Designing a minibinder against a PemK/MazF family toxin

A methionine stands out at this site, its long, flexible, nonpolar side chain surrounded in the starting complex by residues of the binder. The target is a type II toxin-antitoxin system PemK/MazF family toxin from Actinomycetota, and the sequence may cover only one domain of it. Structures and outcomes here are computed rather than measured, with each effect resting on how a structure prediction model rates the interface.

Target: MGGEPVRSHAESRSRPAGAGVGAGGRADHDRGLPAAASGSRLGSHGYSPGGGDGAGVVARNEIYWANLDPPSGRHPVCVLTRTAVIPMLHTIACAAITRTIRGIPAEVEVGRAEGLSHPGVINCDTIMAVPKAILDSEPLGKLDVVKQAELDRALRFALDMTH

Starting binder, 79 residues: GLSDDEIVDRLNAAWNRYANDEARRLAALFEILKGLSAETLRRALARLRPLVPPEGRRSLDEFSRVFIAEAEAGRLPDQ

This is the structural model for those sequences.
Amino acid sequence: MGGEPVRSHAESRSRPAGAGVGAGGRADHDRGLPAAASGSRLGSHGYSPGGGDGAGVVARNEIYWANLDPPSGRHPVCVLTRTAVIPMLHTIACAAITRTIRGIPAEVEVGRAEGLSHPGVINCDTIMAVPKAILDSEPLGKLDVVKQAELDRALRFALDMTH
Amino acid sequence: GLSDDEIVDRLNAAWNRYANDEARRLAALFEILKGLSAETLRRALARLRPLVPPEGRRSLDEFSRVFIAEAEAGRLPDQ
């Protein structure tokens, strides 16, 4: 598992690095290649591949590979910024997805249903400002309504939003 | 450039084209509107609002408010 591929890179808070510095790229057993499944899974529905340049359109609750600078490399992230304002922003808030699972309320379990090759968590203790330009043009997947509710709760916990 | 009527027509068409995809809908609106003055944004978005279904108006209002504010502040990427 070459070094800290996914876990220690992006997390800035207590396990820093994990968040802003994913480990993709190097030891590619990480795999993490949900691949075409995500695109083709929804391509015949509301996603319009013919919408001019529909590629690169980003929404809250979507999961992307983010191509972070070395040593982090490619790292999966979940988009947190509300969709209504994403088109006009250069950078957006994302939570790192890691394979280190602590089992705490700031985490949301994700896996193949969300387009990931391995089980992991959205780590709401590791929130990053990510330029849209470094996200892959197609998402790995998107959280369903149940996972979206879990994400909302995990964010409230992680950010200490008691009222 | 485009007249206000033409802008509003394109916005309405884009809204309807992506009826089930909020992100693509808002991105399409942004592509039509980027580079326009804040005054033109205000006029066009105000005219679009009554044309969209009520359930979409909250999202449109937030998009409009932030977009106009960023355009006035000069913080949007060069269009």
């Amino acid at each position: 598992m070459g070094g800290e591929p996914v876990r220690s890179h992006a997390e800035s808070r207590s396990r820093p690095a994990g968040a802003g510095v994913g480990a993709g790229g190097r030891a590619d057993h990480d795999r993490g290649l949900p691949a075409a499944a995500s695109g083709s899974r929804l391509g015949s529905h509301g996603y319009s591949p013919g919408g001019g340049d529909g590629a690169g359109v980003v929404a809250r609750n979507e999961i992307y590979w983010a191509n972070l600078d070395p040593p982090s490399g490619r790292h999966p992230v979940c988009v947190l910024t509300r969709t209504a304002v994403i088109p006009m922003l250069h950078t957006i808030a994302c939570a790192a997805i890691t394979r280190t699972i602590r089992g705490i309320p700031a985490e949301v379990e994700v896996g193949r249903a969300e387009g990931l090759s391995h089980p992991g968590v959205i780590n709401c203790d590791t929130i990053m400002a990510v330029p849209k330009a470094i996200l892959d043009s197609e998402p790995l997947g998107k959280l369903d309504v149940v996972k979206q509710a879990e994400l909302d709760r995990a964010l409230r916990f992680a950010l200490d939003m008691t009222h | 450039g485009l007249s206000d009527d033409e802008i509003v027509d394109r916005l309405n068409a884009a809204w309807n084209r992506y009826a089930n995809d909020e992100a693509r809908r808002l991105a399409a609106l942004f592509e039509i509107l980027k580079g326009l003055s804040a005054e033109t944004l205000r006029r066009a978005l105000a005219r679009l609002r009554p044309l969209v279904p009520p359930e979409g108006r909250r999202s449109l209002d937030e998009f409009s408010r932030v977009f106009i504010a960023e355009a006035e502040a000069g913080r949007l990427p060069d269009q």

The methionine is the target's M88. In the starting design, binder helix 2 runs past target G54, V57, A59, T83, A84, P87 and M88, while binder helix 4 meets R82, A84, V85 and M88. Every edit is made to the binder and compared with the current lead, which at first is the starting design.

Round 1. A23D replaces a helix 2 alanine that rests against target A59. The variant is a much poorer predicted binder and is dropped. The model cannot place it with confidence, so its contacts are unknown. A close fit between two methyl groups probably leaves little room for a carboxylate, which is also costly to shield from water.

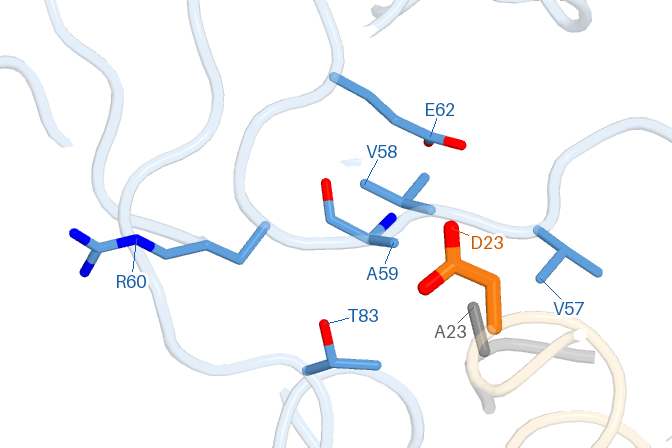
A23D laid onto the earlier pose near target V57, A59, R60 and T83, with the old side chain gray, the new one orange and target residues blue. The close-ups each come from a single predicted structure, whose polar contacts are dashed; the text goes by what most predictions agree on, which may be fewer bonds.

Round 2. R24E reverses the charge of a helix 2 residue lying against target G54 and V57. Predicted binding is about the same, and the current lead stays. The glutamate keeps V57 and gives up G54, suggesting that neither the positive charge nor the glycine contact matters much.

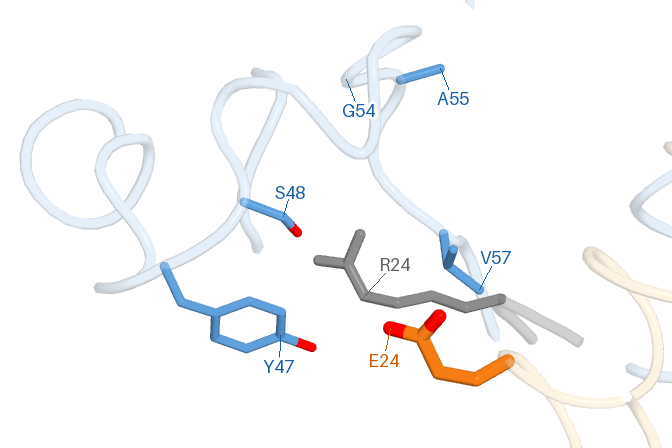
R24E with target Y47, G54 and V57.

Round 3. E22K makes the opposite reversal on helix 2, where the glutamate touches target T83. This is predicted to weaken binding, so E22 remains. No reliable arrangement emerges for the variant. The position may favor an acid, but contact with a neutral threonine does not explain why.

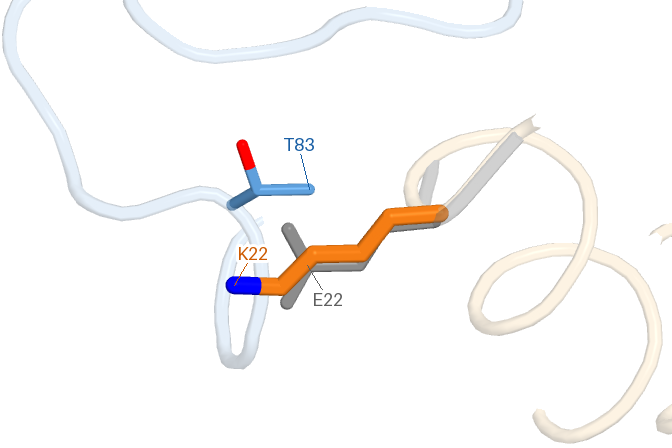
E22K laid onto the earlier pose, beside target T83.

Round 4. A27P alters the helix 2 alanine that sits against target V57. Predicted binding is far weaker, and the edit is discarded. The complex is too uncertain to read. Proline lacks the backbone NH needed for helical hydrogen bonding, so it plausibly distorts a helix that supplies much of the interface.

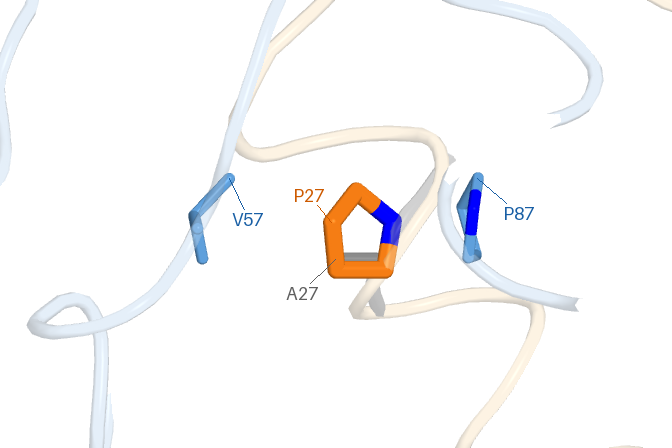
A27P laid onto the earlier pose, with target V57 and P87.

Round 5. L26F puts an aromatic ring on helix 2 in place of a leucine touching target T83 and A84. The result is a better predicted binder and becomes the current lead. The binder settles differently: F26 contacts A84 but not T83, and binder E62 loses its own contact with A84. A broad ring may cover the small alanine more effectively, although the contacts alone do not account for the gain.

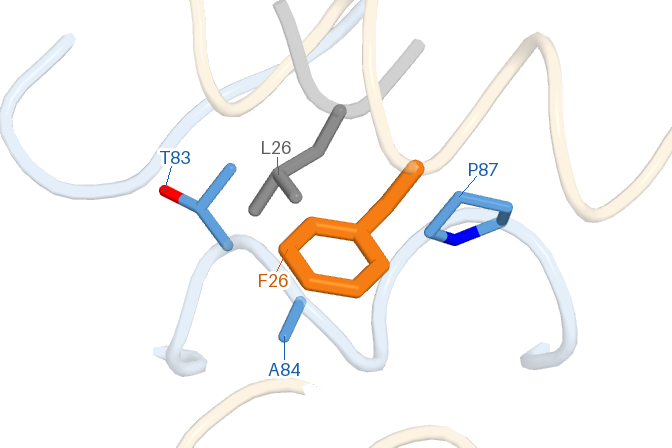
L26F with target T83, A84 and P87.

Round 6. F30Q substitutes a polar amide for the helix 2 ring that lies against target P87 and M88. The edit is predicted to weaken binding severely and is not kept. With no dependable model of this complex, we can only infer that glutamine is a poor partner for the nonpolar proline and methionine.

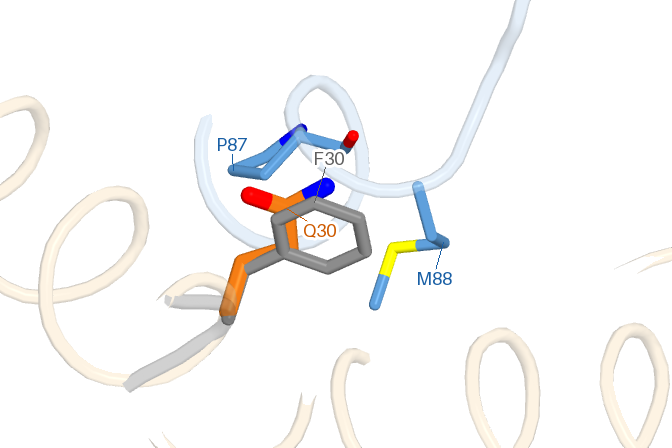
F30Q laid onto the earlier pose, with target P87 and M88.

Round 7. P77S changes a loop proline near the binder's C-terminus, which in the current lead touches target M88. Predicted binding is essentially unchanged, and proline is retained. The binder repositions, and the serine makes no consistent contact with the target. The proline's contact with M88 therefore seems dispensable.

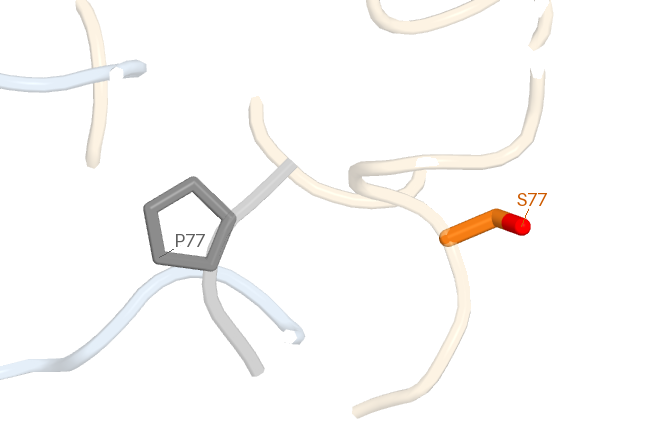
P77S with the old binder laid onto the new pose, and no target residue near enough to draw.

Round 8. P77W swaps that same proline, next to target M88, for the largest side chain. This variant is a poorer predicted binder and is set aside. Tryptophan finds no lasting partner, the binder moves, and its neighboring L76 comes away from M88. Since serine also gives up the proline's contact without penalty, losing the L76 contact is the likelier cause.

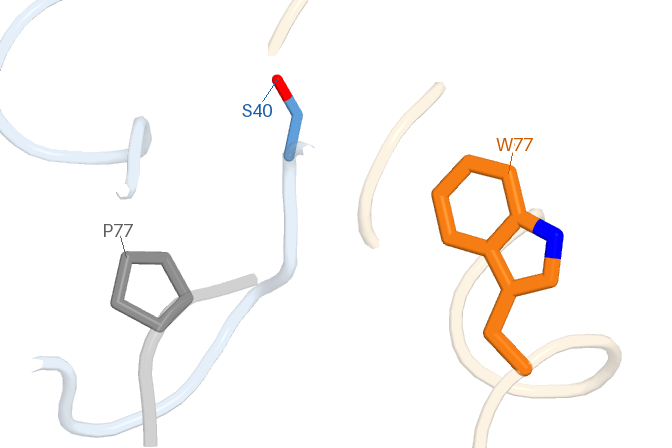
P77W with the old binder laid onto the new pose, near target S40.

Round 9. Y18L edits a binder loop tyrosine that has no persistent contact with the target. The prediction shows no real change in binding, so the current lead stands. The binder's placement alters, but leucine is equally uninvolved, as fits a position outside the working interface.

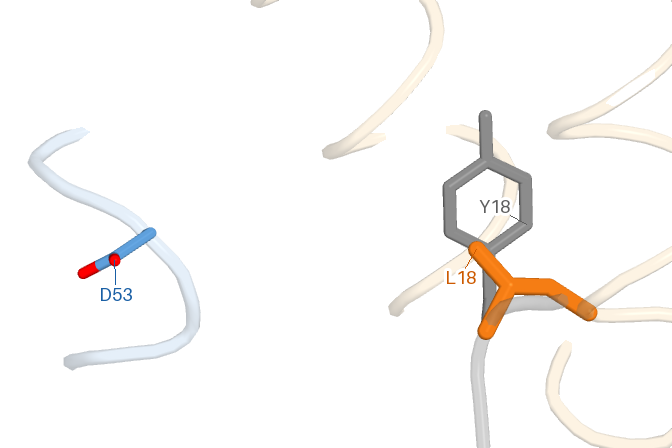
Y18L with target D53.

Round 10. F30W enlarges the helix 2 ring that meets target P87 and M88. Predicted binding is weaker, and phenylalanine stays. Tryptophan still reaches both residues, but the binder is displaced and L76 no longer touches M88. The extra bulk may be accommodated at the expense of other packing around the methionine.

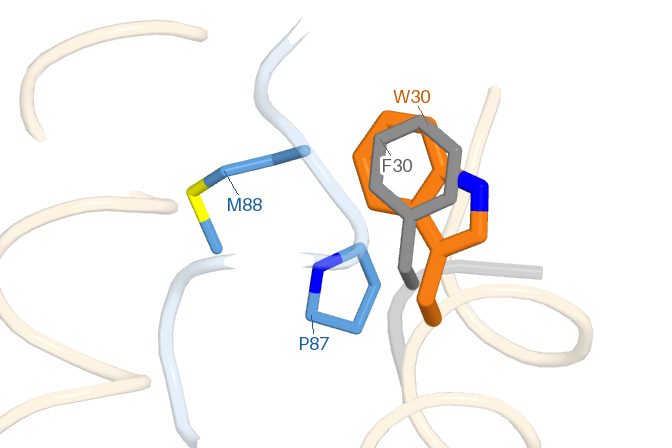
F30W with target P87 and M88.

Round 11. E70T shortens a helix 4 residue that only grazes target M88. The edit is predicted to weaken binding and is left behind. Threonine makes no regular target contact, and the binder's new position again separates L76 from M88. Threonine branches close to the backbone and suits helices less well than glutamate, so it may disturb how helix 4 presents the following loop.

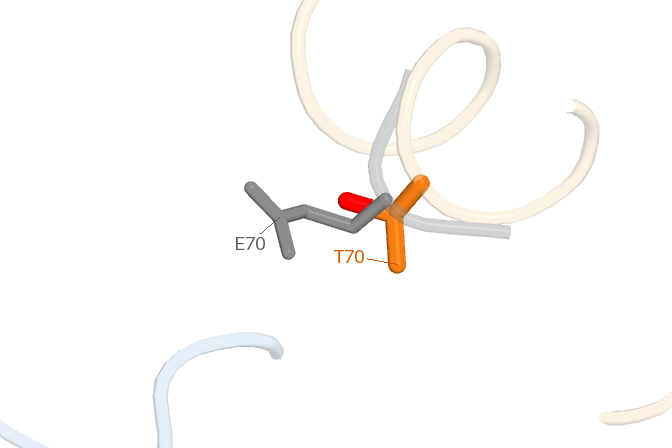
E70T with the old binder laid onto the new pose, and no target residue within drawing range.

Round 12. A23W brings a bulky aromatic group to the helix 2 alanine facing target A59. Predicted binding is much weaker, so the alanine is kept. The model gives no trustworthy placement. Both a charged and a large nonpolar replacement fare badly here, which points to lack of space as a shared cause.

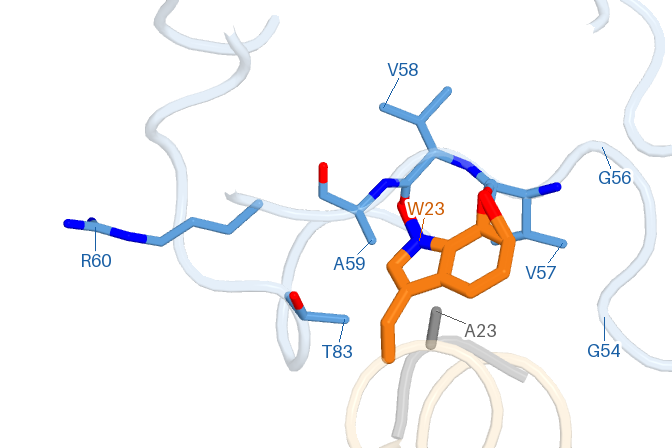
A23W with target G54, V57, A59, R60 and T83.

Round 13. S59N changes a helix 4 serine that just brushes target A84. Binding is predicted to stay roughly level, and the edit is not carried forward. Asparagine makes the same faint contact, so this edge position appears to accept either small polar residue.

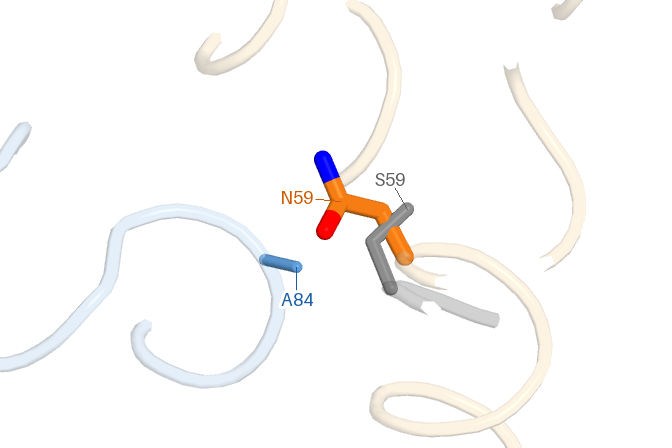
S59N beside target A84.

Round 14. F30L trades the helix 2 ring against target P87 and M88 for a smaller aliphatic group. The variant is a poorer predicted binder, leaving the current lead in place. In a changed orientation, leucine touches target L42 and P87 but misses M88, as does binder L76. Taken with glutamine and tryptophan, this suggests that the position needs both nonpolar character and a shape close to phenylalanine's.

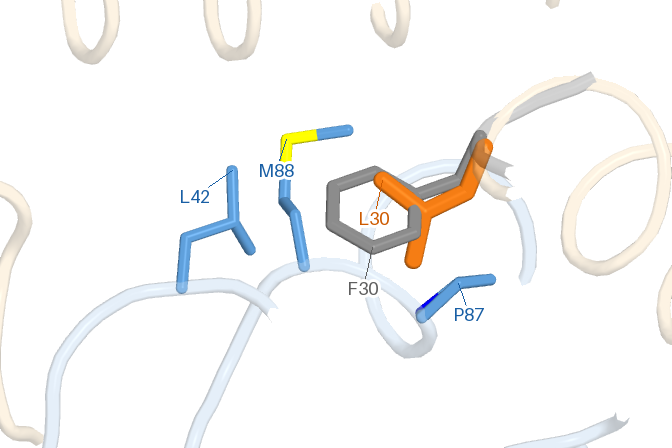
F30L with the old binder laid onto the new pose, showing target L42, P87 and M88.

Round 15. E62D removes a methylene from the helix 4 glutamate that forms a salt bridge with target R82. Predicted binding is far stronger, and this design becomes the current lead. The binder adjusts its position, and aspartate keeps the salt bridge while also nestling against R82. The shorter, less flexible side chain may hold the charge pair at a distance that lets the surrounding surfaces fit better.

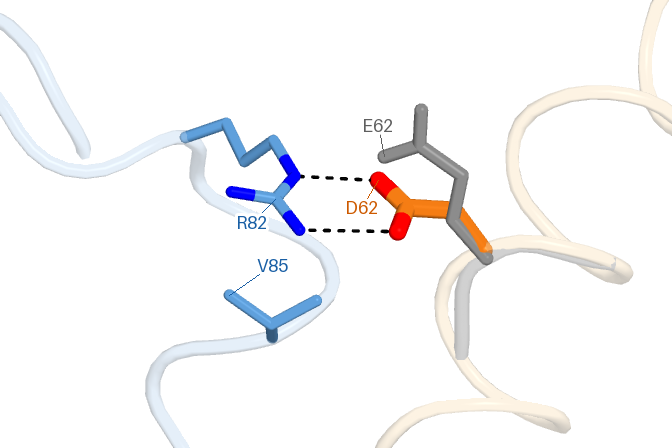
E62D with the old binder laid onto the new pose, showing target R82 and V85.

Round 16. F26R places a long, positively charged side chain where the helix 2 ring covers target A84. This is predicted to weaken binding greatly, and F26 is retained. The variant cannot be positioned with any certainty. Leucine and phenylalanine both offer a nonpolar surface here, whereas arginine would probably bury a charge without a partner.

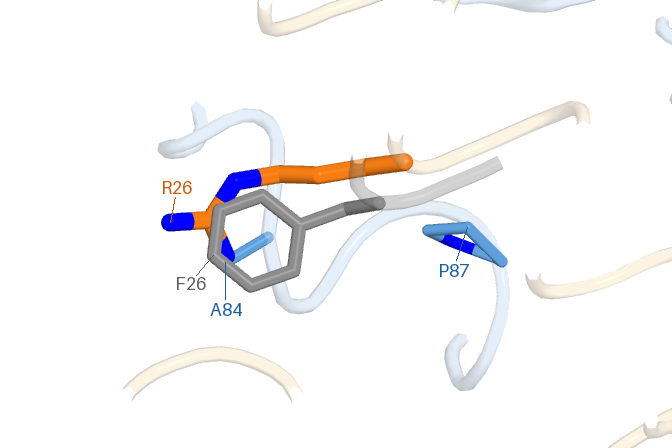
F26R with target A84 and P87.

The best design overall comes from round 15 and carries L26F and E62D. It is a far better predicted binder than the start, with a confidently modelled interface.

Final binder: GLSDDEIVDRLNAAWNRYANDEARRFAALFEILKGLSAETLRRALARLRPLVPPEGRRSLDDFSRVFIAEAEAGRLPDQ

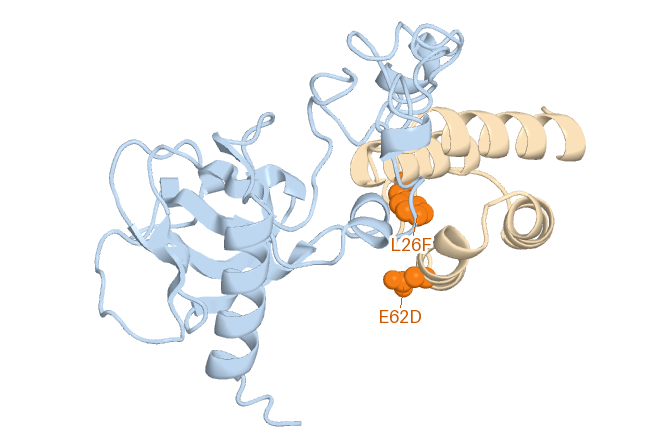
The whole final complex, with the target pale blue, the binder pale orange and the side chains that differ from the start as orange spheres.

The predictions favor a nonpolar enclosure around target M88, supplied by binder F30, F63, V66, F67 and L76. Of these, only position 30 is tested directly, and phenylalanine is preferred to the polar, larger and smaller alternatives. Every variant seen to lose the contact between L76 and M88 is a poorer predicted binder. Nearby, binder R75 makes a backbone hydrogen bond to target H90 and P77 rests against that histidine, though neither contact is tested separately.

Along helix 2, the predictions favor alanine at 23 and 27, facing target A59 and V57, phenylalanine at 26 over A84, and glutamate rather than lysine at 22 beside T83. On helix 4, they favor a short acid at 62 to pair with target R82. Binder positions 18, 24 and 59 tolerate the substitutions tried, and 77 accepts serine. They disfavor bulk or an acid at 23, arginine at 26, proline at 27, threonine at 70 and tryptophan at 77.